Researcher: The binder covers a patch of helices and loops, rich in aromatic side chains, on the very short patch repair endonuclease from the Terrabacteria group. The binder itself is a helical minibinder of 82 residues.

The target sequence is MRVTAAHPEGLPTPPRHVAAPSSPAVSARMARQGRRDTAPELALRRELHRLGLRYRVDRALPGMPRRRADVVFTAARLAVFVDGCFWHACPDHATQPASNAAWWREKLATNVARDRDTDARLTAQGWEVLRFWEHADMRAAAGLVEDAWRRRRAGLSSSGSPSTRPAPGEPAT

The starting binder is GEEAKEALDLLFDFAEENMDEIKRAFEEVVEEYGGNPTVEQLIEAFLKAFDYSDISDEEVLREFLADFFTLMLKVYRERRRQ

In silico complex, binder last:
């Protein structure tokens, strides 16, 4: 696969002033509701909280300061993504653009390639990656996250912990 | 043309970077219309709420938003049925 859009020259700088709300009505609603969590990510986080799991959100990934997972278990090296159907080429909800179809396909293919690169880099560093579509059943997804977390925690205890038990029969001499 | 590609690139990058904020605004508008806004209502709400002065081709902007909100509505409605 060739990633021809890997650094297309002339990519626009994201408009920083566009990120600031320009309408008082939408800005006031966004501010009042504290909108750091979207519905799919919030639903997953709510289920993880119900299971008693402790995690970090929106953490920069190791070696990838501009890439983030939705949920990170740092000690377990487990990264969890909730992928939007629009941006990640969901097979059930693929965009059917009215115009500029070639441009849309290229931009979405670039996102898929970026996702695959992120997963490969994390796996090479000993991380486990779980991805769920935003339309997934988040209670079921949280169960899968818990299972992975428990496996990772068990592996950490067996793979890296020095023995804390006293040496058997140490003669003191 | 070239201007259309530049506008689409700006819109894609903006939407991707600000998706959390856009999703929240989208869900508020959907709730205001009882879960059933038209795509045109969503487009007009976006145009009132966000500064798009860097996009000179309003037709390209509206085409992008139509595709974008059509998909978002499809996902939202399917999740409600489940």
């Amino acid at each position: 696969m060739r990633v021809t859009a890997a650094h297309p020259e002339g990519l626009p700088t994201p408009p920083r002033h566009v990120a600031a709300p320009s309408s008082p009505a939408v800005s006031a609603r966004m501010a009042r509701q504290g909108r750091r969590d979207t519905a799919p990510e919030l639903a997953l986080r709510r289920e993880l909280h119900r299971l008693g799991l402790r995690y970090r959100v929106d953490r920069a990934l190791p070696g990838m300061p501009r890439r983030r997972a939705d949920v990170v278990f740092t000690a377990a090296r487990l990264a969890v993504f909730v992928d939007g159907c629009f941006w990640h080429a969901c097979p059930d909800h693929a965009t059917q653009p009215a115009s500029n179809a070639a441009w849309w396909r290229e931009k979405l293919a670039t996102n898929v390639a970026r996702d695959r690169d992120t997963d490969a880099r994390l796996t090479a560093q000993g991380w486990e990656v779980l991805r769920f579509w935003e339309h997934a059943d988040m209670r079921a997804a949280a169960g899968l996250v818990e299972d992975a977390w428990r496996r990772r925690r068990a592996g950490l205890s067996s793979s890296g912990s020095p023995s804390t038990r006293p040496a058997p029969g140490e003669p003191a001499t | 043309g070239e201007e259309a590609k530049e506008a689409l690139d700006l819109l894609f990058d903006f939407a991707e970077e600000n998706m959390d904020e856009i999703k929240r605004a989208f869900e508020e508008v959907v709730e205001e219309y009882g879960g059933n806004p038209t795509v045109e209502q969503l487009i007009e709400a976006f145009l009132k709420a966000f500064d798009y002065s860097d996009i000179s081709d309003e037709e390209v902007l509206r085409e992008f938003l139509a595709d974008f909100f059509t998909l978002m509505l499809k996902v939202y409605r399917e999740r409600r049925r489940q």

How do they meet?

Modeller: The binder's first and third helices lie across the target's Phe86, Trp87, Trp103 and Trp104, and along its loop from His93 to Asn100. All structures here are computed, and every verdict on binding comes from a predicted interface score, with nothing measured. Each candidate is compared with the parent sequence, meaning the best binder so far.

Researcher: What happens with Lys74→Arg, in the binder's third helix?

Modeller: The score is about level, so the parent sequence stays. Both side chains rest against target His93, and arginine adds a hydrogen bond to the backbone of target Ala94. The binder also moves and loses a salt bridge from its Glu32 to target Arg29, which may offset the new bond.

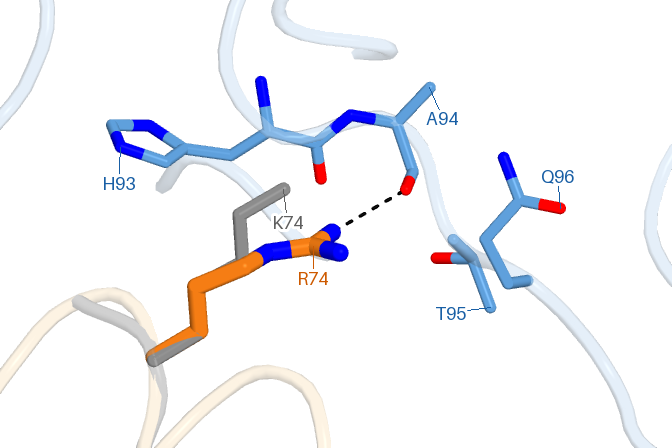
Lys74→Arg near target His93 and Ala94, with the old side chain gray, the new one orange and target residues blue. The close-ups each come from a single predicted structure, whose polar contacts are dashed; the description keeps to bonds found in a majority of the models.

Researcher: And Leu8→Phe, early in the first helix?

Modeller: That is a predicted gain, and it becomes the parent sequence. Phenylalanine touches target Asn100 and Trp103, just as leucine does, but a flat ring plausibly fits the tryptophan better. As the binder resettles, its Phe12 reaches target Leu108 and its Met19 reaches target Phe86, although a few other contacts go.

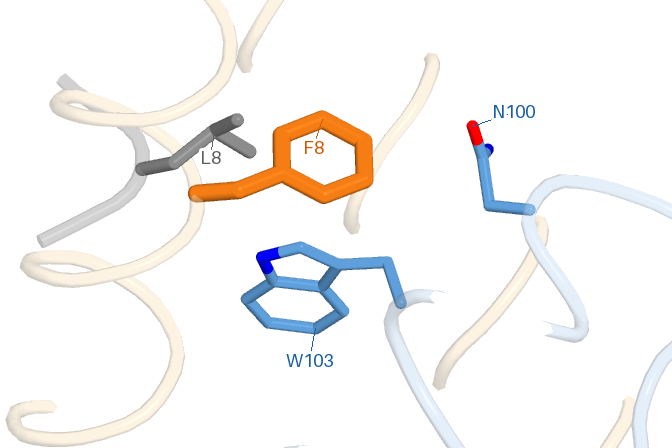
Leu8→Phe beside target Asn100 and Trp103.

Researcher: One helical turn along, how does Phe12→Lys fare?

Modeller: It underperforms badly in silico and is dropped. In the parent sequence, Phe12 sits among target Trp87, Trp103, Trp104, Lys107, Leu108 and Asn111. With lysine there is no reliable bound structure to inspect. The likely cause is that it removes a ring from a largely nonpolar pocket and brings a positive charge close to target Lys107.

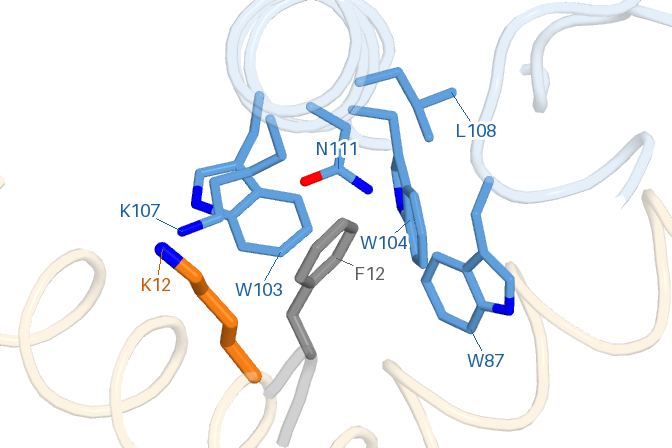
Phe12→Lys placed on the parent's pose, among target Trp87, Trp103, Trp104 and Lys107.

Researcher: What about Phe64→Glu together with Asp67→Gln, in the third helix?

Modeller: The pair is a large predicted loss and is not kept. Binder Phe64 normally leans on target Trp103 and Trp104, while Asp67 hydrogen-bonds to target Ser99, Asn100 and Trp104. The candidate cannot be placed with confidence. Either a carboxylate against the tryptophans or disturbed hydrogen bonding could be responsible, and the pair cannot tell us which.

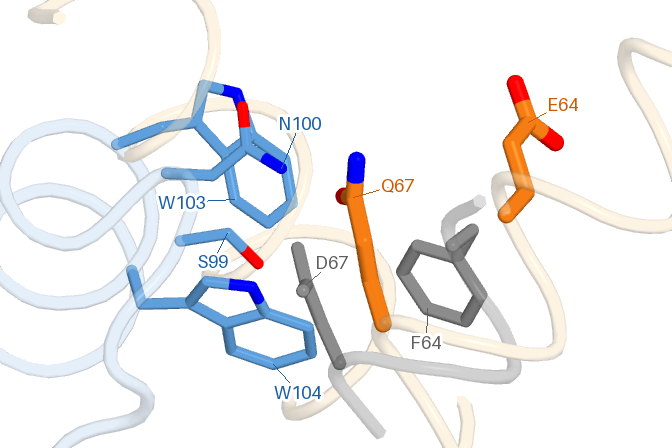
Phe64→Glu and Asp67→Gln placed on the parent's pose, by target Ser99, Asn100, Trp103 and Trp104.

Researcher: How does Glu16→Val do alongside Leu71→Ile, one change in each of those helices?

Modeller: This candidate is inferior by the score, so the parent sequence stands. Valine still touches target Trp87, but it gives up the glutamate's hydrogen bond to target Asn111 and salt bridge with Arg114. Isoleucine keeps leucine's contacts with target Phe86, Gln96, Pro97 and Trp104 while losing Thr95. Both new residues branch near the backbone, which helices tend to disfavor, so either could contribute.

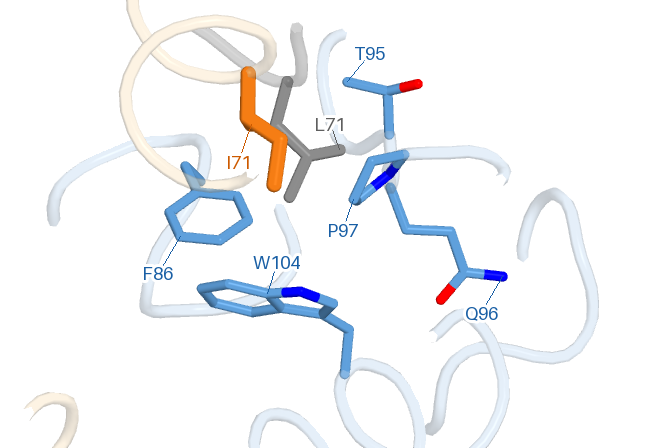
Leu71→Ile against target Phe86, Thr95, Gln96, Pro97 and Trp104.

Researcher: Suppose the changes are Glu16→Ile and Met19→Leu, both in the first helix.

Modeller: They are expected to hurt severely, and neither is retained. No convincing complex emerges. Isoleucine cannot make the polar bonds of Glu16 to target Asn111 and Arg114, and leucine may fit target Phe86 and Trp87 less well than methionine does. Both candidates lacking Glu16 fall behind, which suggests it matters, though each carries a second change.

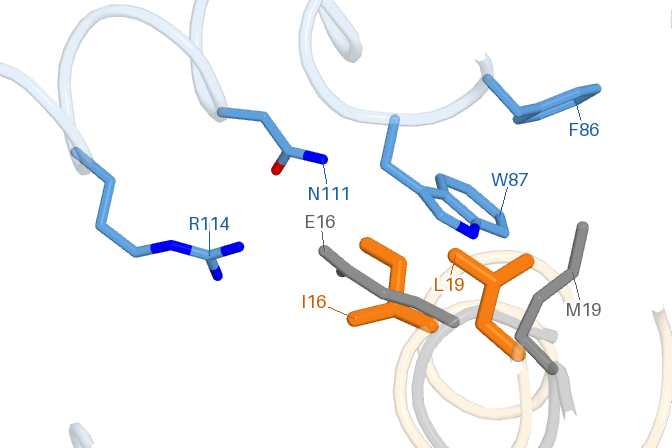
Glu16→Ile and Met19→Leu placed on the parent's pose, near target Phe86, Trp87, Asn111 and Arg114.

Researcher: What comes of Asp67→Ala with Arg80→Gly, near the end of the third helix?

Modeller: The candidate is far inferior by the score and is set aside. Its position on the target is too uncertain to read. Alanine cannot replace the hydrogen bonds from Asp67 to target Ser99, Asn100 and Trp104, while binder Arg80 has no lasting contact to lose. That makes Asp67 the likelier cause, but glycine could also loosen the end of the helix.

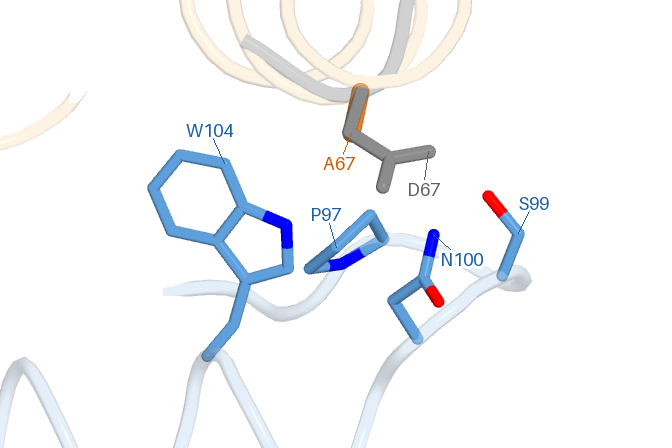
Asp67→Ala placed on the parent's pose, beside target Pro97, Ser99, Asn100 and Trp104.

Researcher: Further along the first helix, what does Glu27→Tyr do?

Modeller: It gives a predicted loss, and Glu27 stays. The glutamate has no regular partner on the target, whereas tyrosine reaches target Asp37. The binder moves, however, and its Phe12, Met19 and Asp67 lose touch with target Leu108, Phe86 and Ser99, respectively. A new contact at the rim may be costing the fit at the center.

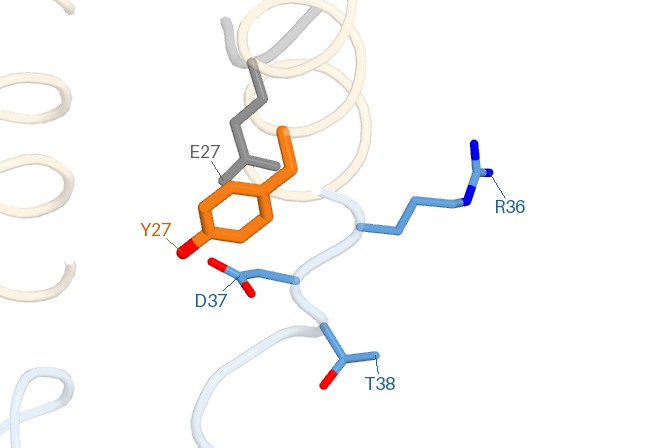
Glu27→Tyr near target Arg36, Asp37 and Thr38.

Researcher: And Phe68→Lys, in the third helix?

Modeller: A steep predicted loss follows, and the change is discarded. Binder Phe68 nestles among target Phe86, Trp87 and Trp104, and with lysine the binder finds no dependable placement. As at position 12, a flexible, charged side chain is probably a poor substitute for a ring surrounded by rings.

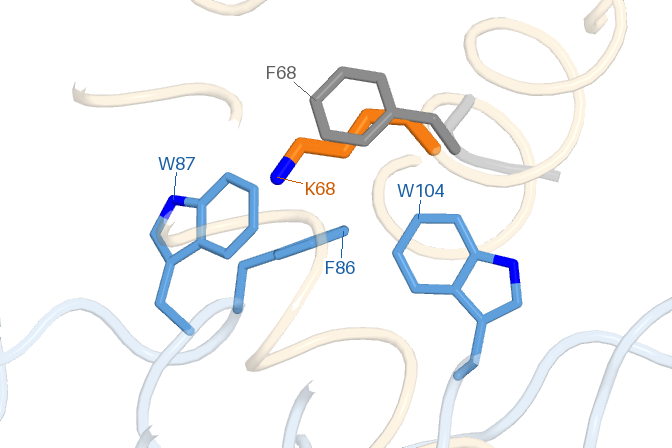
Phe68→Lys placed on the parent's pose, among target Phe86, Trp87 and Trp104.

Researcher: Does Glu28→Asn, in the first helix, alter anything?

Modeller: It is essentially neutral in silico, and the parent sequence is unchanged. Neither side chain holds a consistent contact with the target in this comparison. The binder moves, but the charge here seems to count for little.

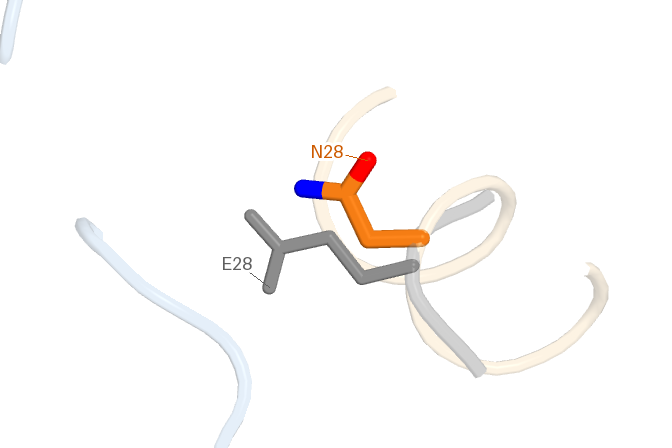
Glu28→Asn, with no target residue close enough to be drawn.

Researcher: What about Glu28→Val at the same position?

Modeller: The score again comes out about even, so Glu28 remains. Valine gains a contact with target Arg29, while binder Lys74 loses its hydrogen bond to the backbone of target Gln96. With acidic, neutral polar and nonpolar residues faring alike, this position looks tolerant.

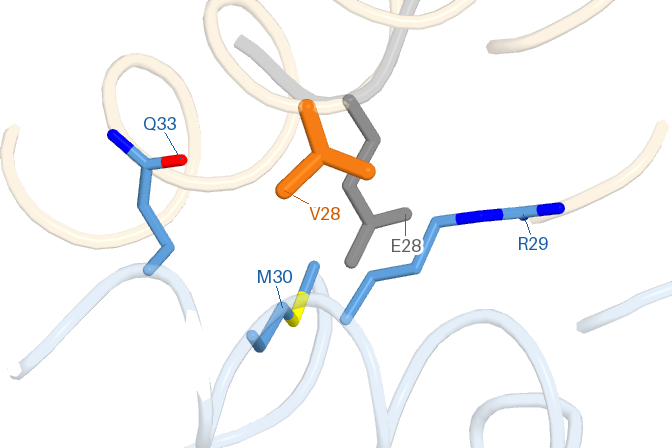
Glu28→Val near target Arg29, Met30 and Gln33.

Researcher: How does Leu71→Met compare, in the third helix?

Modeller: It outperforms the parent sequence in silico and takes its place. Methionine meets the same target residues as leucine: Phe86, Thr95, Gln96, Pro97 and Trp104. The contacts alone therefore do not explain the result. Perhaps a flexible, unbranched chain settles more easily between the loop and the rings, which would also fit the earlier isoleucine candidate.

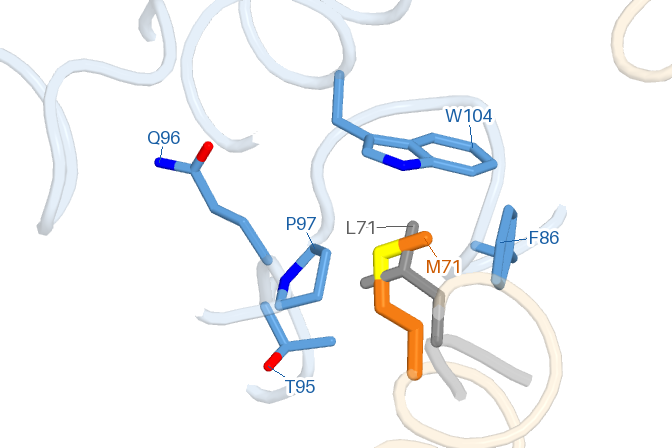
Leu71→Met against target Phe86, Thr95, Gln96, Pro97 and Trp104.

Researcher: Back in the first helix, what is the effect of Phe8→Lys?

Modeller: The change is expected to hurt, so Phe8 is kept. Lysine still touches target Trp103 and forms a hydrogen bond with target Asn100, where phenylalanine simply rests against both. Since phenylalanine comes out ahead of both leucine and lysine, I infer that a broad aromatic face is worth more here than that bond.

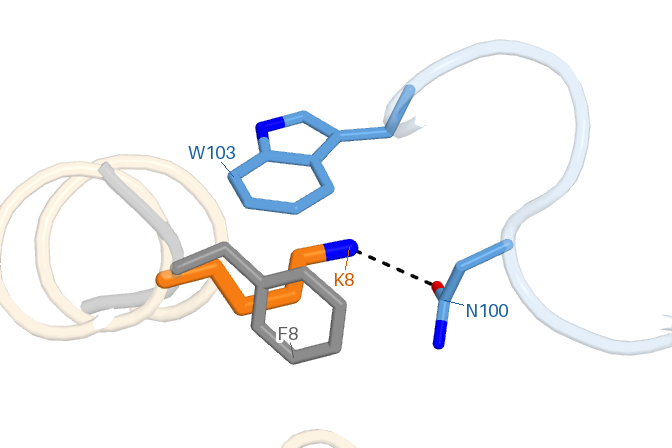
Phe8→Lys beside target Asn100 and Trp103.

Researcher: What about Asp67→Glu on its own?

Modeller: It underperforms in silico, and the aspartate stays. Glutamate preserves the charge and the hydrogen bonds to target Ser99, Asn100 and Trp104, but it no longer lies against target Pro97. The extra methylene may make the same bonds with poorer geometry. A need for a short carboxylate would also fit the glutamine and alanine candidates, although those include other changes.

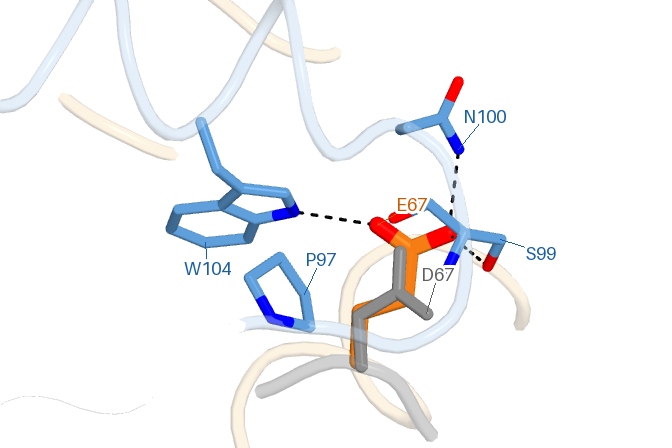
Asp67→Glu with target Pro97, Ser99, Asn100 and Trp104.

Researcher: How do Met19→Trp in the first helix and Val75→Ile in the third do together?

Modeller: The pair is superior by the score, and both changes enter the parent sequence. Tryptophan offers a broader surface to target Phe86 and Trp87, the same partners methionine has. Valine only grazes target Cys85, His93 and Thr95, whereas isoleucine sits against them and also reaches Phe86. Fuller packing around Phe86 is a plausible reason, but neither change can take the credit alone.

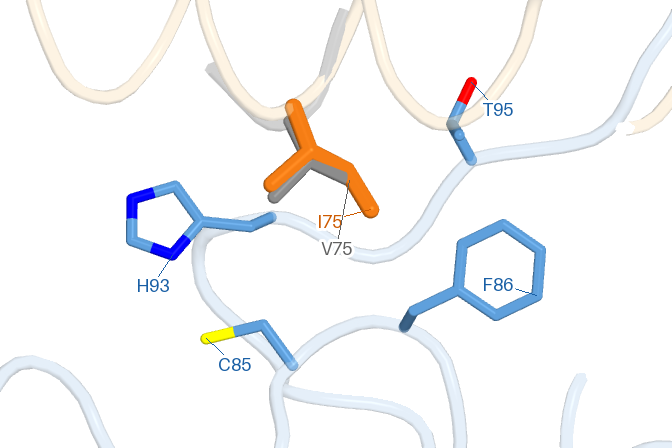
Val75→Ile beside target Cys85, Phe86, His93 and Thr95.

Researcher: What happens with Phe12→Tyr and Lys23→Glu, both in the first helix?

Modeller: Together they bring a predicted loss and are not carried forward. Tyrosine keeps the ring's contacts with target Trp87, Trp103, Trp104, Lys107 and Leu108, and adds a hydrogen bond to target Asn111. Lys23 only brushes target Pro40 and Glu134, but glutamate puts a negative charge close to Glu134. That repulsion could be the cost, or the hydroxyl could crowd the pocket. The two effects are not separated.

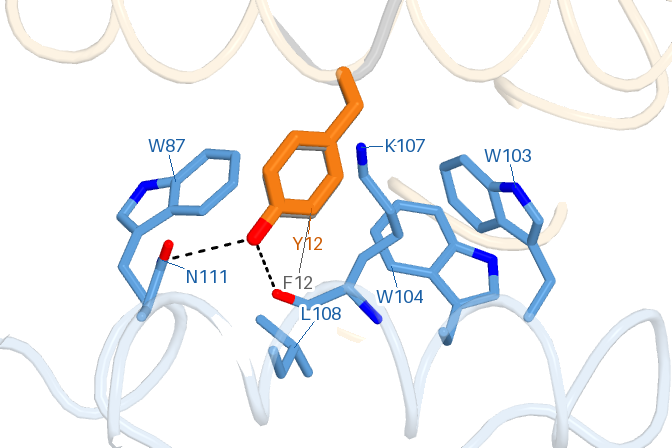
Phe12→Tyr among target Trp87, Trp103, Trp104, Lys107, Leu108 and Asn111.

Researcher: And Glu27→Asn, further along that helix?

Modeller: There is no clear difference by the score, so the parent sequence holds. Glutamate makes only a glancing contact with target Asp37, and asparagine has no stable partner. Elsewhere, binder Arg79 comes to touch target His135. This rim position seems to accept a small polar residue more readily than the bulky tyrosine.

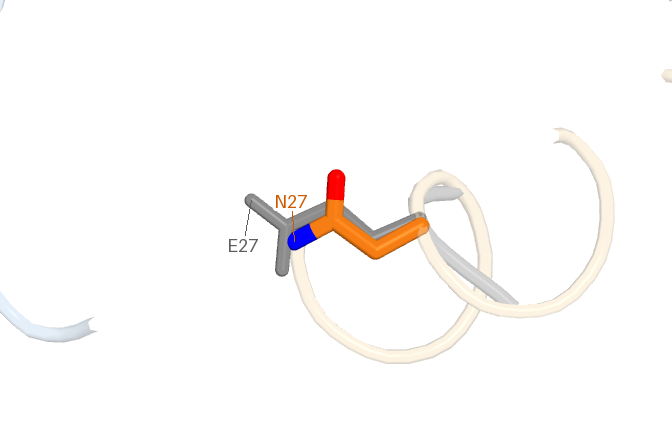
Glu27→Asn, with no target residue near enough to be drawn.

Researcher: Which sequence comes out best overall?

Modeller: The one carrying Leu8→Phe, Met19→Trp, Leu71→Met and Val75→Ile. It is far superior to the start by the score, and its interface is predicted with confidence.

Its sequence is GEEAKEAFDLLFDFAEENWDEIKRAFEEVVEEYGGNPTVEQLIEAFLKAFDYSDISDEEVLREFLADFFTMMLKIYRERRRQ

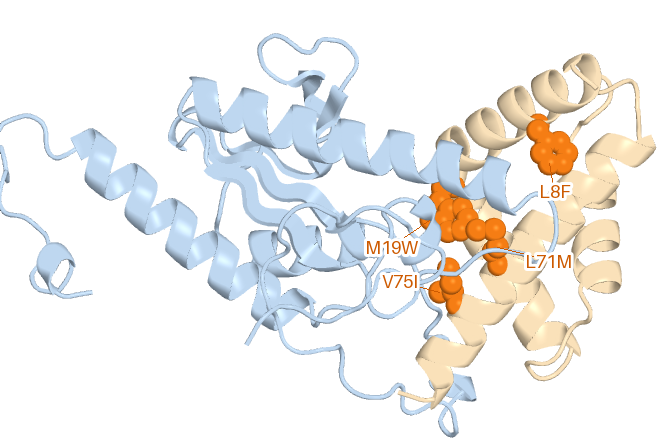
The whole final complex, with the target pale blue, the binder pale orange and the side chains that differ from the start as orange spheres.

Researcher: What does this target want from a binder?

Modeller: The predictions favor a well-filled nonpolar face against the target's Phe86, Trp87, Trp103 and Trp104. On the binder, that means phenylalanine at 8, 12 and 68, and probably at 64, with flexible methionine at 71. Tryptophan at 19 and isoleucine at 75 are favored as a pair.

Around that core, they favor a short aspartate at binder position 67 for target Ser99, Asn100 and Trp104. Less certainly, they favor glutamate at 16 for target Asn111 and Arg114. Binder position 28 appears forgiving, and 27 accepts glutamate or asparagine.

The changes to avoid are lysine in place of the core rings, a longer acid at 67 and a bulky ring at 27. An acid at 23, facing target Glu134, is also suspect. An added hydrogen bond or rim contact does not by itself bring a predicted gain here, and the favored changes all refine the packing against the target's aromatic patch.